The site on this Rhodobacterales nitrogen fixation protein posed a problem of mixed chemistry. Greasy side chains from its strands and a helix lay among charged groups, and a loop offered exposed backbone. A binder had to cover nonpolar surface without leaving polar groups buried and unpaired. The binder here was a nanobody, and both chains are numbered sequentially, without an antibody numbering scheme.

Target sequence: MGSPEKGVPEVTSTGADRTCPSARCEPGATLLGVKGEDGRINHLRTAMPIDAHFVDTARQAGPPEQRMRFASRCATEGCSQWTGSRCGVIDRVLTHLGTMDLPVQNGLPACPIRATCRWFDQTGAAACHACTYVTTDNASAHI

Starting nanobody: QVQLQESGGGLVQAGGSLRLSCAASGNTSSVLVMGWYRQAPGKEREFVAAILDDGTARYADSVKGRFTISRDNAKNTVYLQMNSLKPEDTAVYYCASGTADYWGQGTQVTVSS

Structure prediction before any mutation:
């Protein structure tokens, strides 16, 4: 009977099964949300797995990453945006948004993946406050 | 507030067709993603199909090729065309928003063998 995990830091940077909220529109990914008329991502109440037919159809209306947000498994070292210990994308997003005068938000948006989200695990509520302003295309490019 | 009203259910023989409608009224941001779900007696509610505001659709494997979801944005109405119906399609069908917690009251579909 030992519990050596007491005091484990809230943020883990290792390859635990985490979810990337900034995936491309590919079969096997999960739709997280859709851009509304206000330009912000509206999250689904329940994440929706997507298949090849969805992907083909979505691409017919232009790049889905410009108007939808997708999730997939965080590949850590397998991802070109992984810095060796953490996801570089959310760090750059927060840096960029920190130079902008964005509205203060009450509470966190509904999110079907928060419990396993790489961004939430790494940066907490700050990620969620930024998340609805970001599309997958913007997050993967530069911000 | 959004209200969702299903219609078009009924009794049909196996191999037949039905077309369900879901009229939405209220806040348009609540209808960015609309879906159909169904619940047979004694079973959990299950996903059938969903359609995004741009027409992109997703189907449960059990209905692919038989059901088609579509929408008429001018009428704020979503449709489910159900072809080649089977007895196992018998259920109460619900229209629901994917981005908010709004549900219709359901319409019964009964497929007799």
């Amino acid at each position: 009977m030992g519990s050596p995990e007491k005091g484990v830091p809230e943020v883990t940077s290792t390859g635990a099964d985490r979810t990337c909220p900034s995936a491309r529109c590919e079969p096997g990914a999960t739709l997280l949300g859709v851009k509304g008329e206000d330009g912000r991502i509206n999250h689904l109440r329940t994440a929706m797995p997507i298949d090849a037919h969805f992907v083909d159809t979505a691409r017919q209306a232009g790049p889905p990453e410009q108007r939808m947000r997708f999730a997939s498994r965080c590949a850590t070292e397998g991802c070109s945006q992984w810095t060796g210990s953490r996801c570089g994308v959310i760090d750059r997003v927060l840096t960029h948004l920190g130079t902008m005068d964005l509205p203060v938000q009450n509470g966190l948006p509904a999110c079907p993946i928060r419990a396993t989200c790489r961004w939430f695990d790494q940066t907490g509520a700050a990620a969620c406050h930024a998340c609805t302003y970001v599309t997958t295309d913007n997050a993967s490019a530069h911000i | 507030q959004v209200q969702l009203q299903e219609s078009g259910g009924g009794l049909v023989q196996a191999g037949g067709s039905l077309r369900l409608s879901c009229a939405a009224s209220g806040n348009t941001s609540s209808v960015l993603v609309m879906g159909w779900y169904r619940q047979a007696p004694g079973k959990e509610r299950e996903f059938v199909a969903a359609i995004l505001d741009d027409g992109t659709a997703r189907y449960a494997d059990s209905v692919k090729g038989r059901f088609t979801i579509s929408r008429d944005n001018a009428k704020n109405t979503v449709y489910l065309q159900m072809n080649s119906l089977k007895p196992e399609d018998t259920a109460v069908y619900y229209c629901a928003s994917g981005t908010a917690d709004y549900w219709g009251q359901g319409t019964q579909v009964t497929v007799s063998s």

All structures and binding changes described here were computed, and none was measured.

In the starting model, the binder's CDR1 lay against target V34, G36, N42 and L44. In CDR2, L52 nestled among target L31, V34, F54 and M68, while D54 paired with target R67. Binder R58 and framework K64 both formed salt bridges with target D51, and CDR3 ran along the loop carrying target R45. This design was the first lead.

## Candidate 1: Y59L, G98D, T99S, A100F

This candidate combined Y59L in CDR2 with G98D, T99S and A100F in CDR3, and the predicted verdict was a badly impaired binder. In the current lead, G98 hydrogen-bonded to the target R45 backbone, T99 rested against target N42 and L44, A100 grazed R45, and Y59 made no lasting contact. The variant could not be placed reliably, so no single mutation could be blamed.

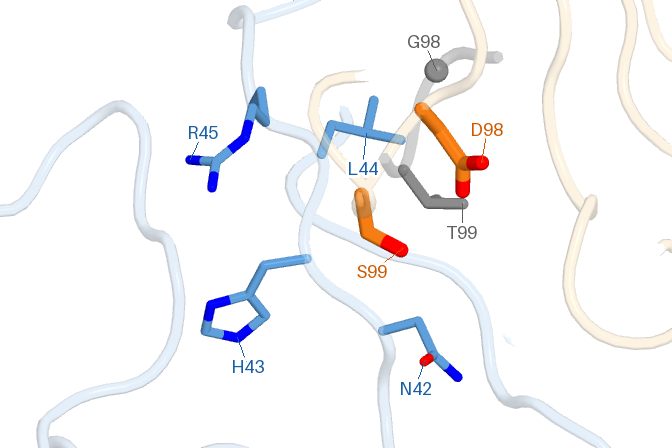
T99S and G98D beside target N42, L44 and R45, with old side chains gray, new ones orange and target residues blue. In every panel, a dashed line is a polar contact in that particular model; the description keeps to bonds found in a majority of the models.

## Candidate 2: L32R, D54M

The L32R, D54M mutant was predicted to bind far less avidly than the current lead, and its pose was uncertain. L32 in CDR1 had covered target G36 and N42, and D54 had paired with target R67. Putting a charge into a packing position and removing the acid were both plausible costs.

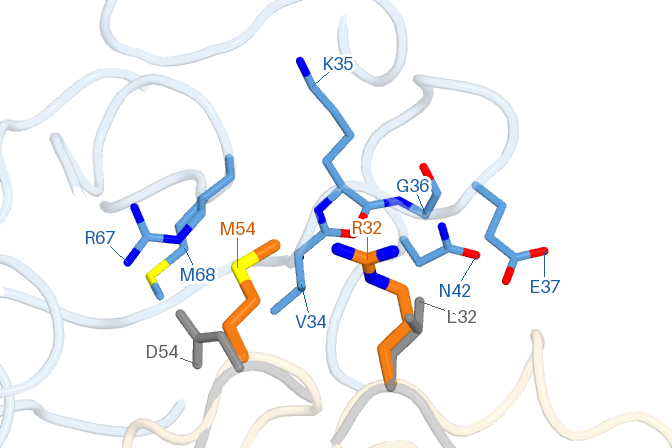
D54M and L32R, overlaid on the lead's pose, near target G36, N42 and R67.

## Candidate 3: V33R

Once V33R was made in CDR1, the predicted grip became far looser. The valine had sat against target V34 and L44, and with arginine no convincing complex emerged. A long, charged side chain presumably could not fit this small hydrophobic patch.

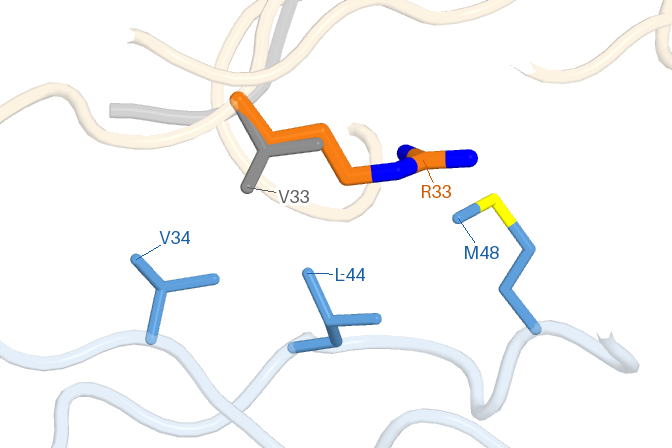
V33R, overlaid on the lead's pose, near target V34, L44 and M48.

## Candidate 4: D54Y, T99E

The D54Y, T99E variant was modelled as a much worse binder than the current lead, with no dependable pose. Tyrosine could not reproduce the salt bridge to target R67, and glutamate brought a charge to where threonine had met target N42 and L44. Either might have been responsible.

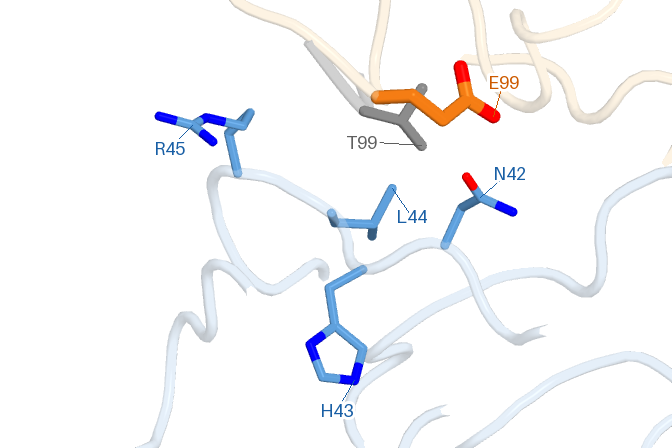
T99E, overlaid on the lead's pose, near target N42, L44 and R45.

## Candidate 5: G98A

The CDR3 mutation G98A was classed as reducing predicted affinity. Alanine kept the backbone hydrogen bond to target R45, and its methyl group found no new partner. The contacts left the loss unexplained.

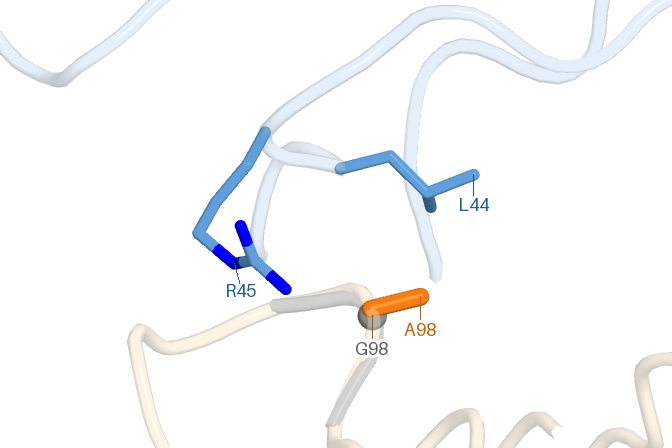
G98A beside target L44 and R45.

## Candidate 6: D54Q, A100Y

As for D54Q with A100Y, the binder was expected to bind far worse, and its position was unresolved. Glutamine could offer target R67 hydrogen bonds but no countercharge, while tyrosine added bulk where alanine had only brushed target R45. The two effects could not be separated.

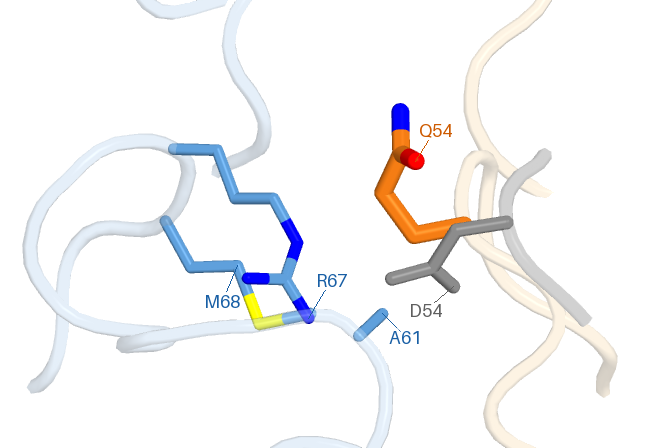
D54Q, overlaid on the lead's pose, near target A61, R67 and M68.

## Candidate 7: D54N, T56V

For D54N and T56V, both in CDR2, the predicted verdict was severe impairment, without a trustworthy pose. Both mutations roughly preserved shape. Valine seemed a reasonable match for the helix face of target F54, T57 and A58 that threonine had touched, so the lost charge opposite target R67 was the likelier culprit.

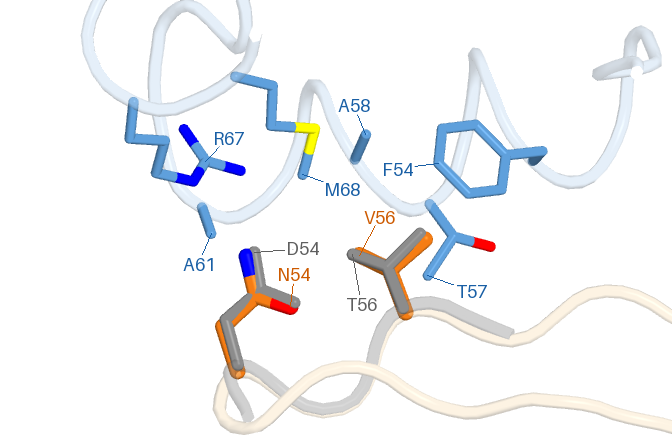
T56V and D54N, overlaid on the lead's pose, near target F54, T57, A58 and R67.

## Candidate 8: Y59Q, G98D

The Y59Q, G98D mutant was expected to bind less avidly than the current lead. Binder position 59 still made no steady contact. In place of glycine's backbone pairing, D98 hydrogen-bonded to the backbone of target R45 and T46 and leaned against R45. Those bonds may not have repaid the cost of stripping water from a carboxylate, though Y59Q could also have contributed.

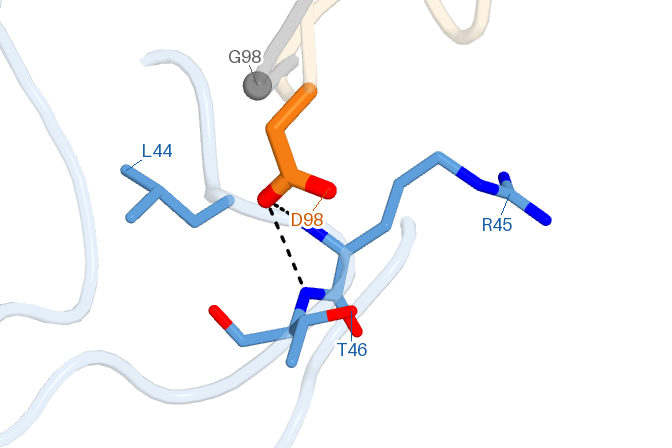
G98D beside target L44, R45 and T46.

## Candidate 9: L32Y, V33R, D53S, T99G

With L32Y, V33R, D53S and T99G in place, the predicted grip was far looser and no clear binding mode remained. V33R had already done as much alone. The other mutations enlarged the side chain over target G36, altered a marginal contact with target V34 and removed the side chain facing target N42 and L44, with unknown individual effects.

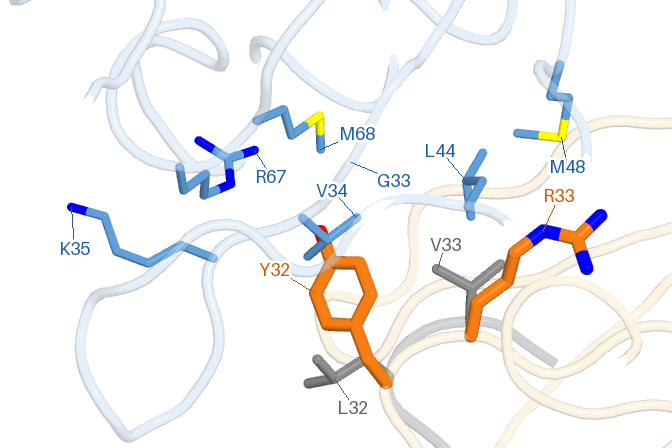
V33R and L32Y, overlaid on the lead's pose, near target V34, K35 and L44.

## Candidate 10: R58L, T99N

The R58L, T99N variant was modelled as about as good a binder as the current lead, which was kept. Leucine gave up arginine's salt bridge to target D51 and hydrogen bond to the target P49 backbone, lying instead against target M48, I50 and F54. Binder F47 and A50 also reached M48, and L32 reached target V34, while N99 only skimmed the target loop. New hydrophobic contact apparently offset the losses.

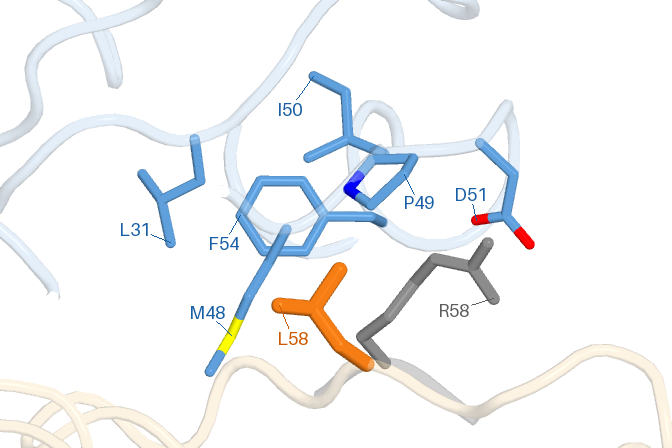
R58L among target M48, P49, I50, D51 and F54.

## Candidate 11: A100N

The CDR3 mutation A100N was classed as enhancing predicted affinity, and this candidate became the current lead. Asparagine, like alanine, made only glancing contact with target R45. A polar side chain may have suited this edge of the interface, but the contacts did not account for the gain.

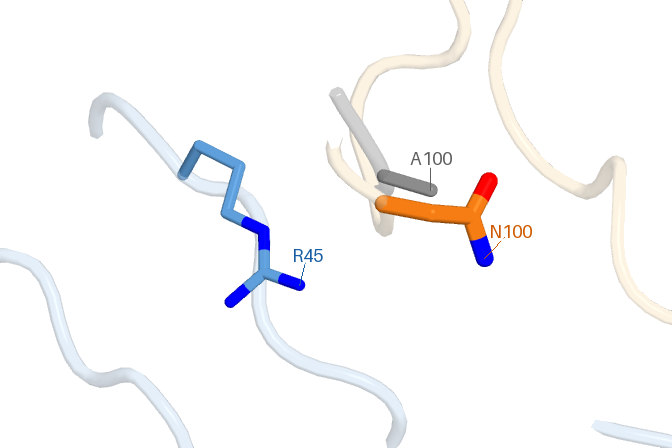
A100N beside target R45.

## Candidate 12: A57Y, R58K, N100D, D101N

As for A57Y, R58K, N100D and D101N together, predicted binding was about the same, and none was carried forward. Where alanine had grazed target F54, Y57 touched and hydrogen-bonded to target H53. K58 held on to target M48 and the P49 backbone but lost D51. In CDR3, D100 and S97 gained backbone hydrogen bonds to target R45, which position 101 still only brushed. Gains and losses seemed to cancel.

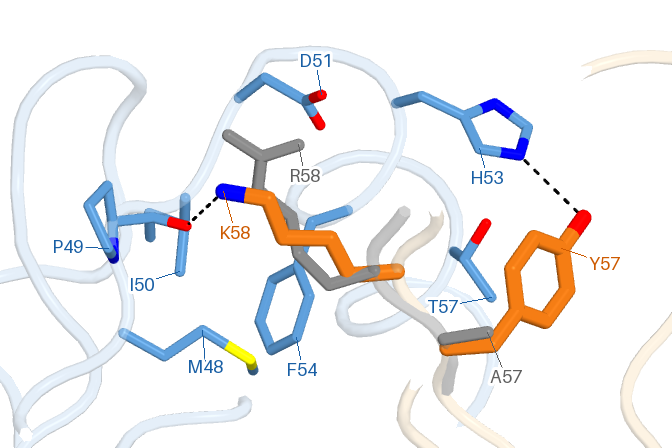
R58K and A57Y near target M48, P49, D51 and H53.

## Candidate 13: T56V, G98L

For T56V with G98L, the predicted verdict was an improved binder, and it took over as the current lead. V56 met the same target F54, T57 and A58, with a methyl replacing the hydroxyl. L98 kept the backbone bond to target R45 and reached target L44, which binder V33 released, while binder A50 gained target M48. Leucine could cover nonpolar surface that alanine and aspartate had not, although the credit could not be divided between the mutations.

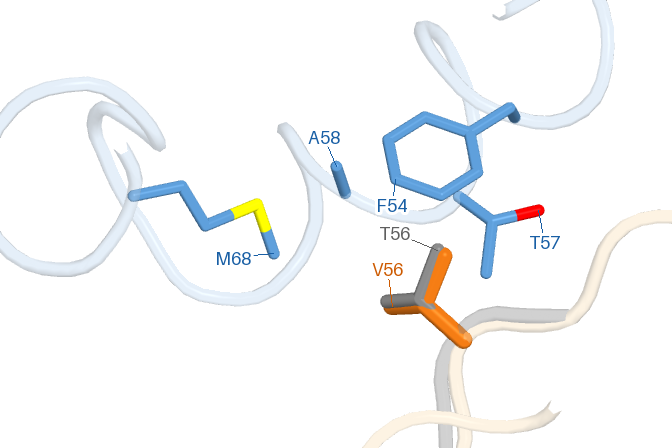
T56V against target F54, T57 and A58.

## Candidate 14: T99I

The T99I mutant was expected to bind about as avidly as the current lead, and was set aside. Isoleucine lay against target N42 and L44 just as threonine had, and binder V33 regained L44. The threonine hydroxyl therefore appeared dispensable.

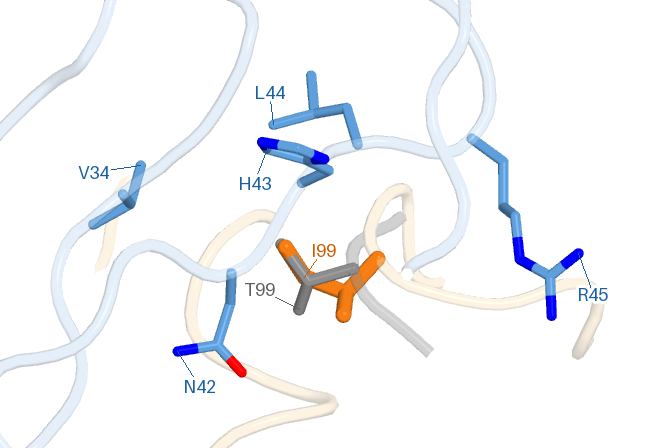
T99I beside target N42 and L44.

## Candidate 15: V56N

Once V56N was made, the predicted grip was far looser than the current lead's. Asparagine hydrogen-bonded to the target F54 backbone and still touched F54 and T57, but no longer A58. Binder F47 and A50 lost target M48, and R58 lost its packing against target D51. The helix face seemed to prefer a compact, branched side chain, valine or threonine, even over a new hydrogen bond.

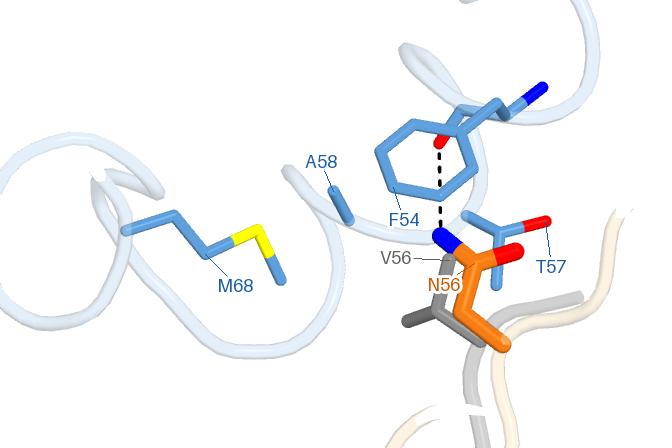
V56N against target F54, T57 and A58.

## Candidate 16: V33P, D54Y

The V33P, D54Y variant was modelled as a far worse binder than the current lead. P33 still touched target V34, and Y54 lay against target A61 and R67 without a salt bridge. Binder L32 lost target G36 and N42, and L52 lost V34. New contacts from binder S97, N100 and W103 to target R45 did not compensate. Proline may have distorted CDR1, adding to the cost of the missing charge.

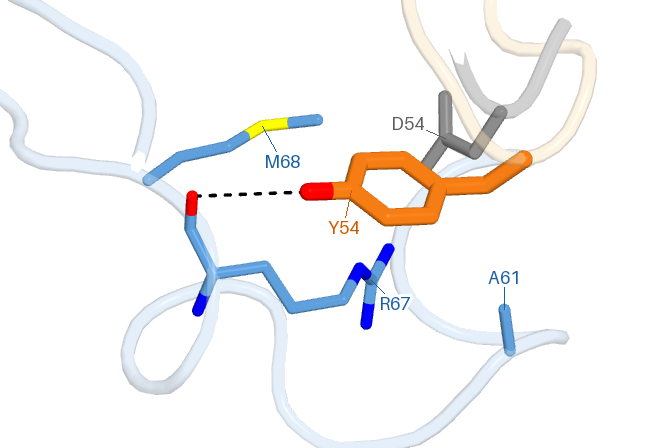
D54Y beside target A61, R67 and M68.

## Candidate 17: L32F, A57L, T99E, D101G

The combination of L32F, A57L, T99E and D101G was classed as sharply reducing predicted affinity, and gave no credible pose. It enlarged the side chains facing target G36 and F54, again placed glutamate by target L44, and removed the aspartate that now rested on target R45. Crowding or a poorly placed charge could have been at fault.

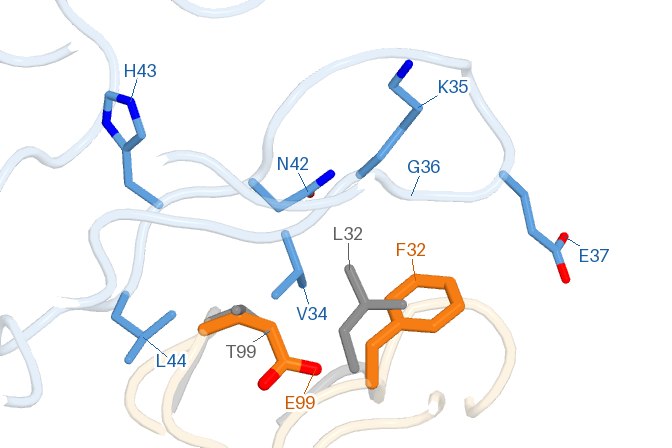
T99E and L32F, overlaid on the lead's pose, near target G36, N42 and L44.

## Candidate 18: D54E, A57P, R58M, T99I

As for D54E, A57P, R58M and T99I, the binder was predicted to bind better, and all four were carried forward. E54 preserved the salt bridge to target R67, and P57, like alanine, only grazed target F54. M58 traded arginine's contacts with target M48, P49 and D51 for target L31 and F54. I99 kept target N42 and L44.

Binder L98 took up target M48 as A50 released it, and S97 and N100 gained backbone hydrogen bonds to target R45. Better hydrophobic coverage was a plausible reason, but only T99I had been tried alone, and it had been neutral.

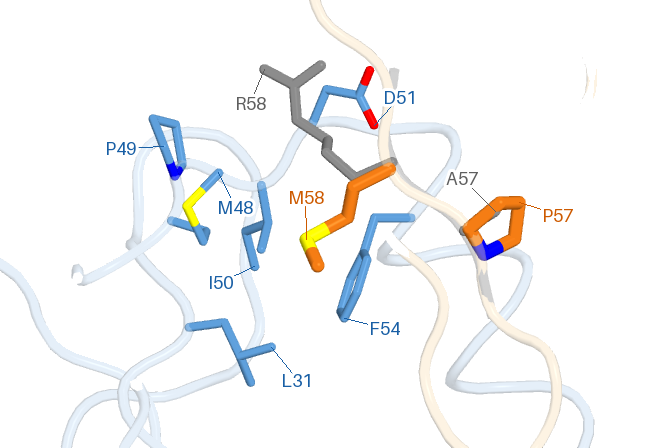
R58M and A57P near target L31, M48, D51 and F54.

## The overall best design

Candidate 18 was the best of the run, with a confidently modelled interface and far better predicted binding than the start. It carried D54E, T56V, A57P, R58M, G98L, T99I and A100N.

Final sequence: QVQLQESGGGLVQAGGSLRLSCAASGNTSSVLVMGWYRQAPGKEREFVAAILDEGVPMYADSVKGRFTISRDNAKNTVYLQMNSLKPEDTAVYYCASLINDYWGQGTQVTVSS

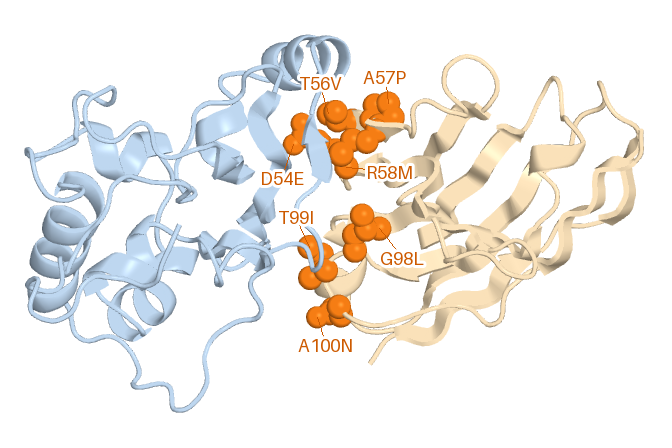
The final complex, with the target pale blue, the binder pale orange and side chains that differ from the start as orange spheres.

## What the target wants

The predictions favored a hydrophobic center, with binder L52, V56 and M58 around target F54, and L98 and framework F47 against target M48. Position 56 was best kept small and branched, whereas position 58 could exchange its charge for nonpolar contact. In CDR1, L32 and V33 were best left alone.

At the edges, the predictions favored aspartate or glutamate at binder position 54, facing target R67. Every candidate without that acid fared far worse, although each carried another mutation. Framework K64 remained paired with target D51. CDR3 did best with backbone hydrogen bonds to target R45, threonine or isoleucine at 99, and asparagine at 100.

The clearest things to avoid were arginine at binder position 33, asparagine at 56 and alanine at 98. Larger residues at 32, acids at 98 or 99 and aromatics at 100 were also suspect, though seen only in combinations.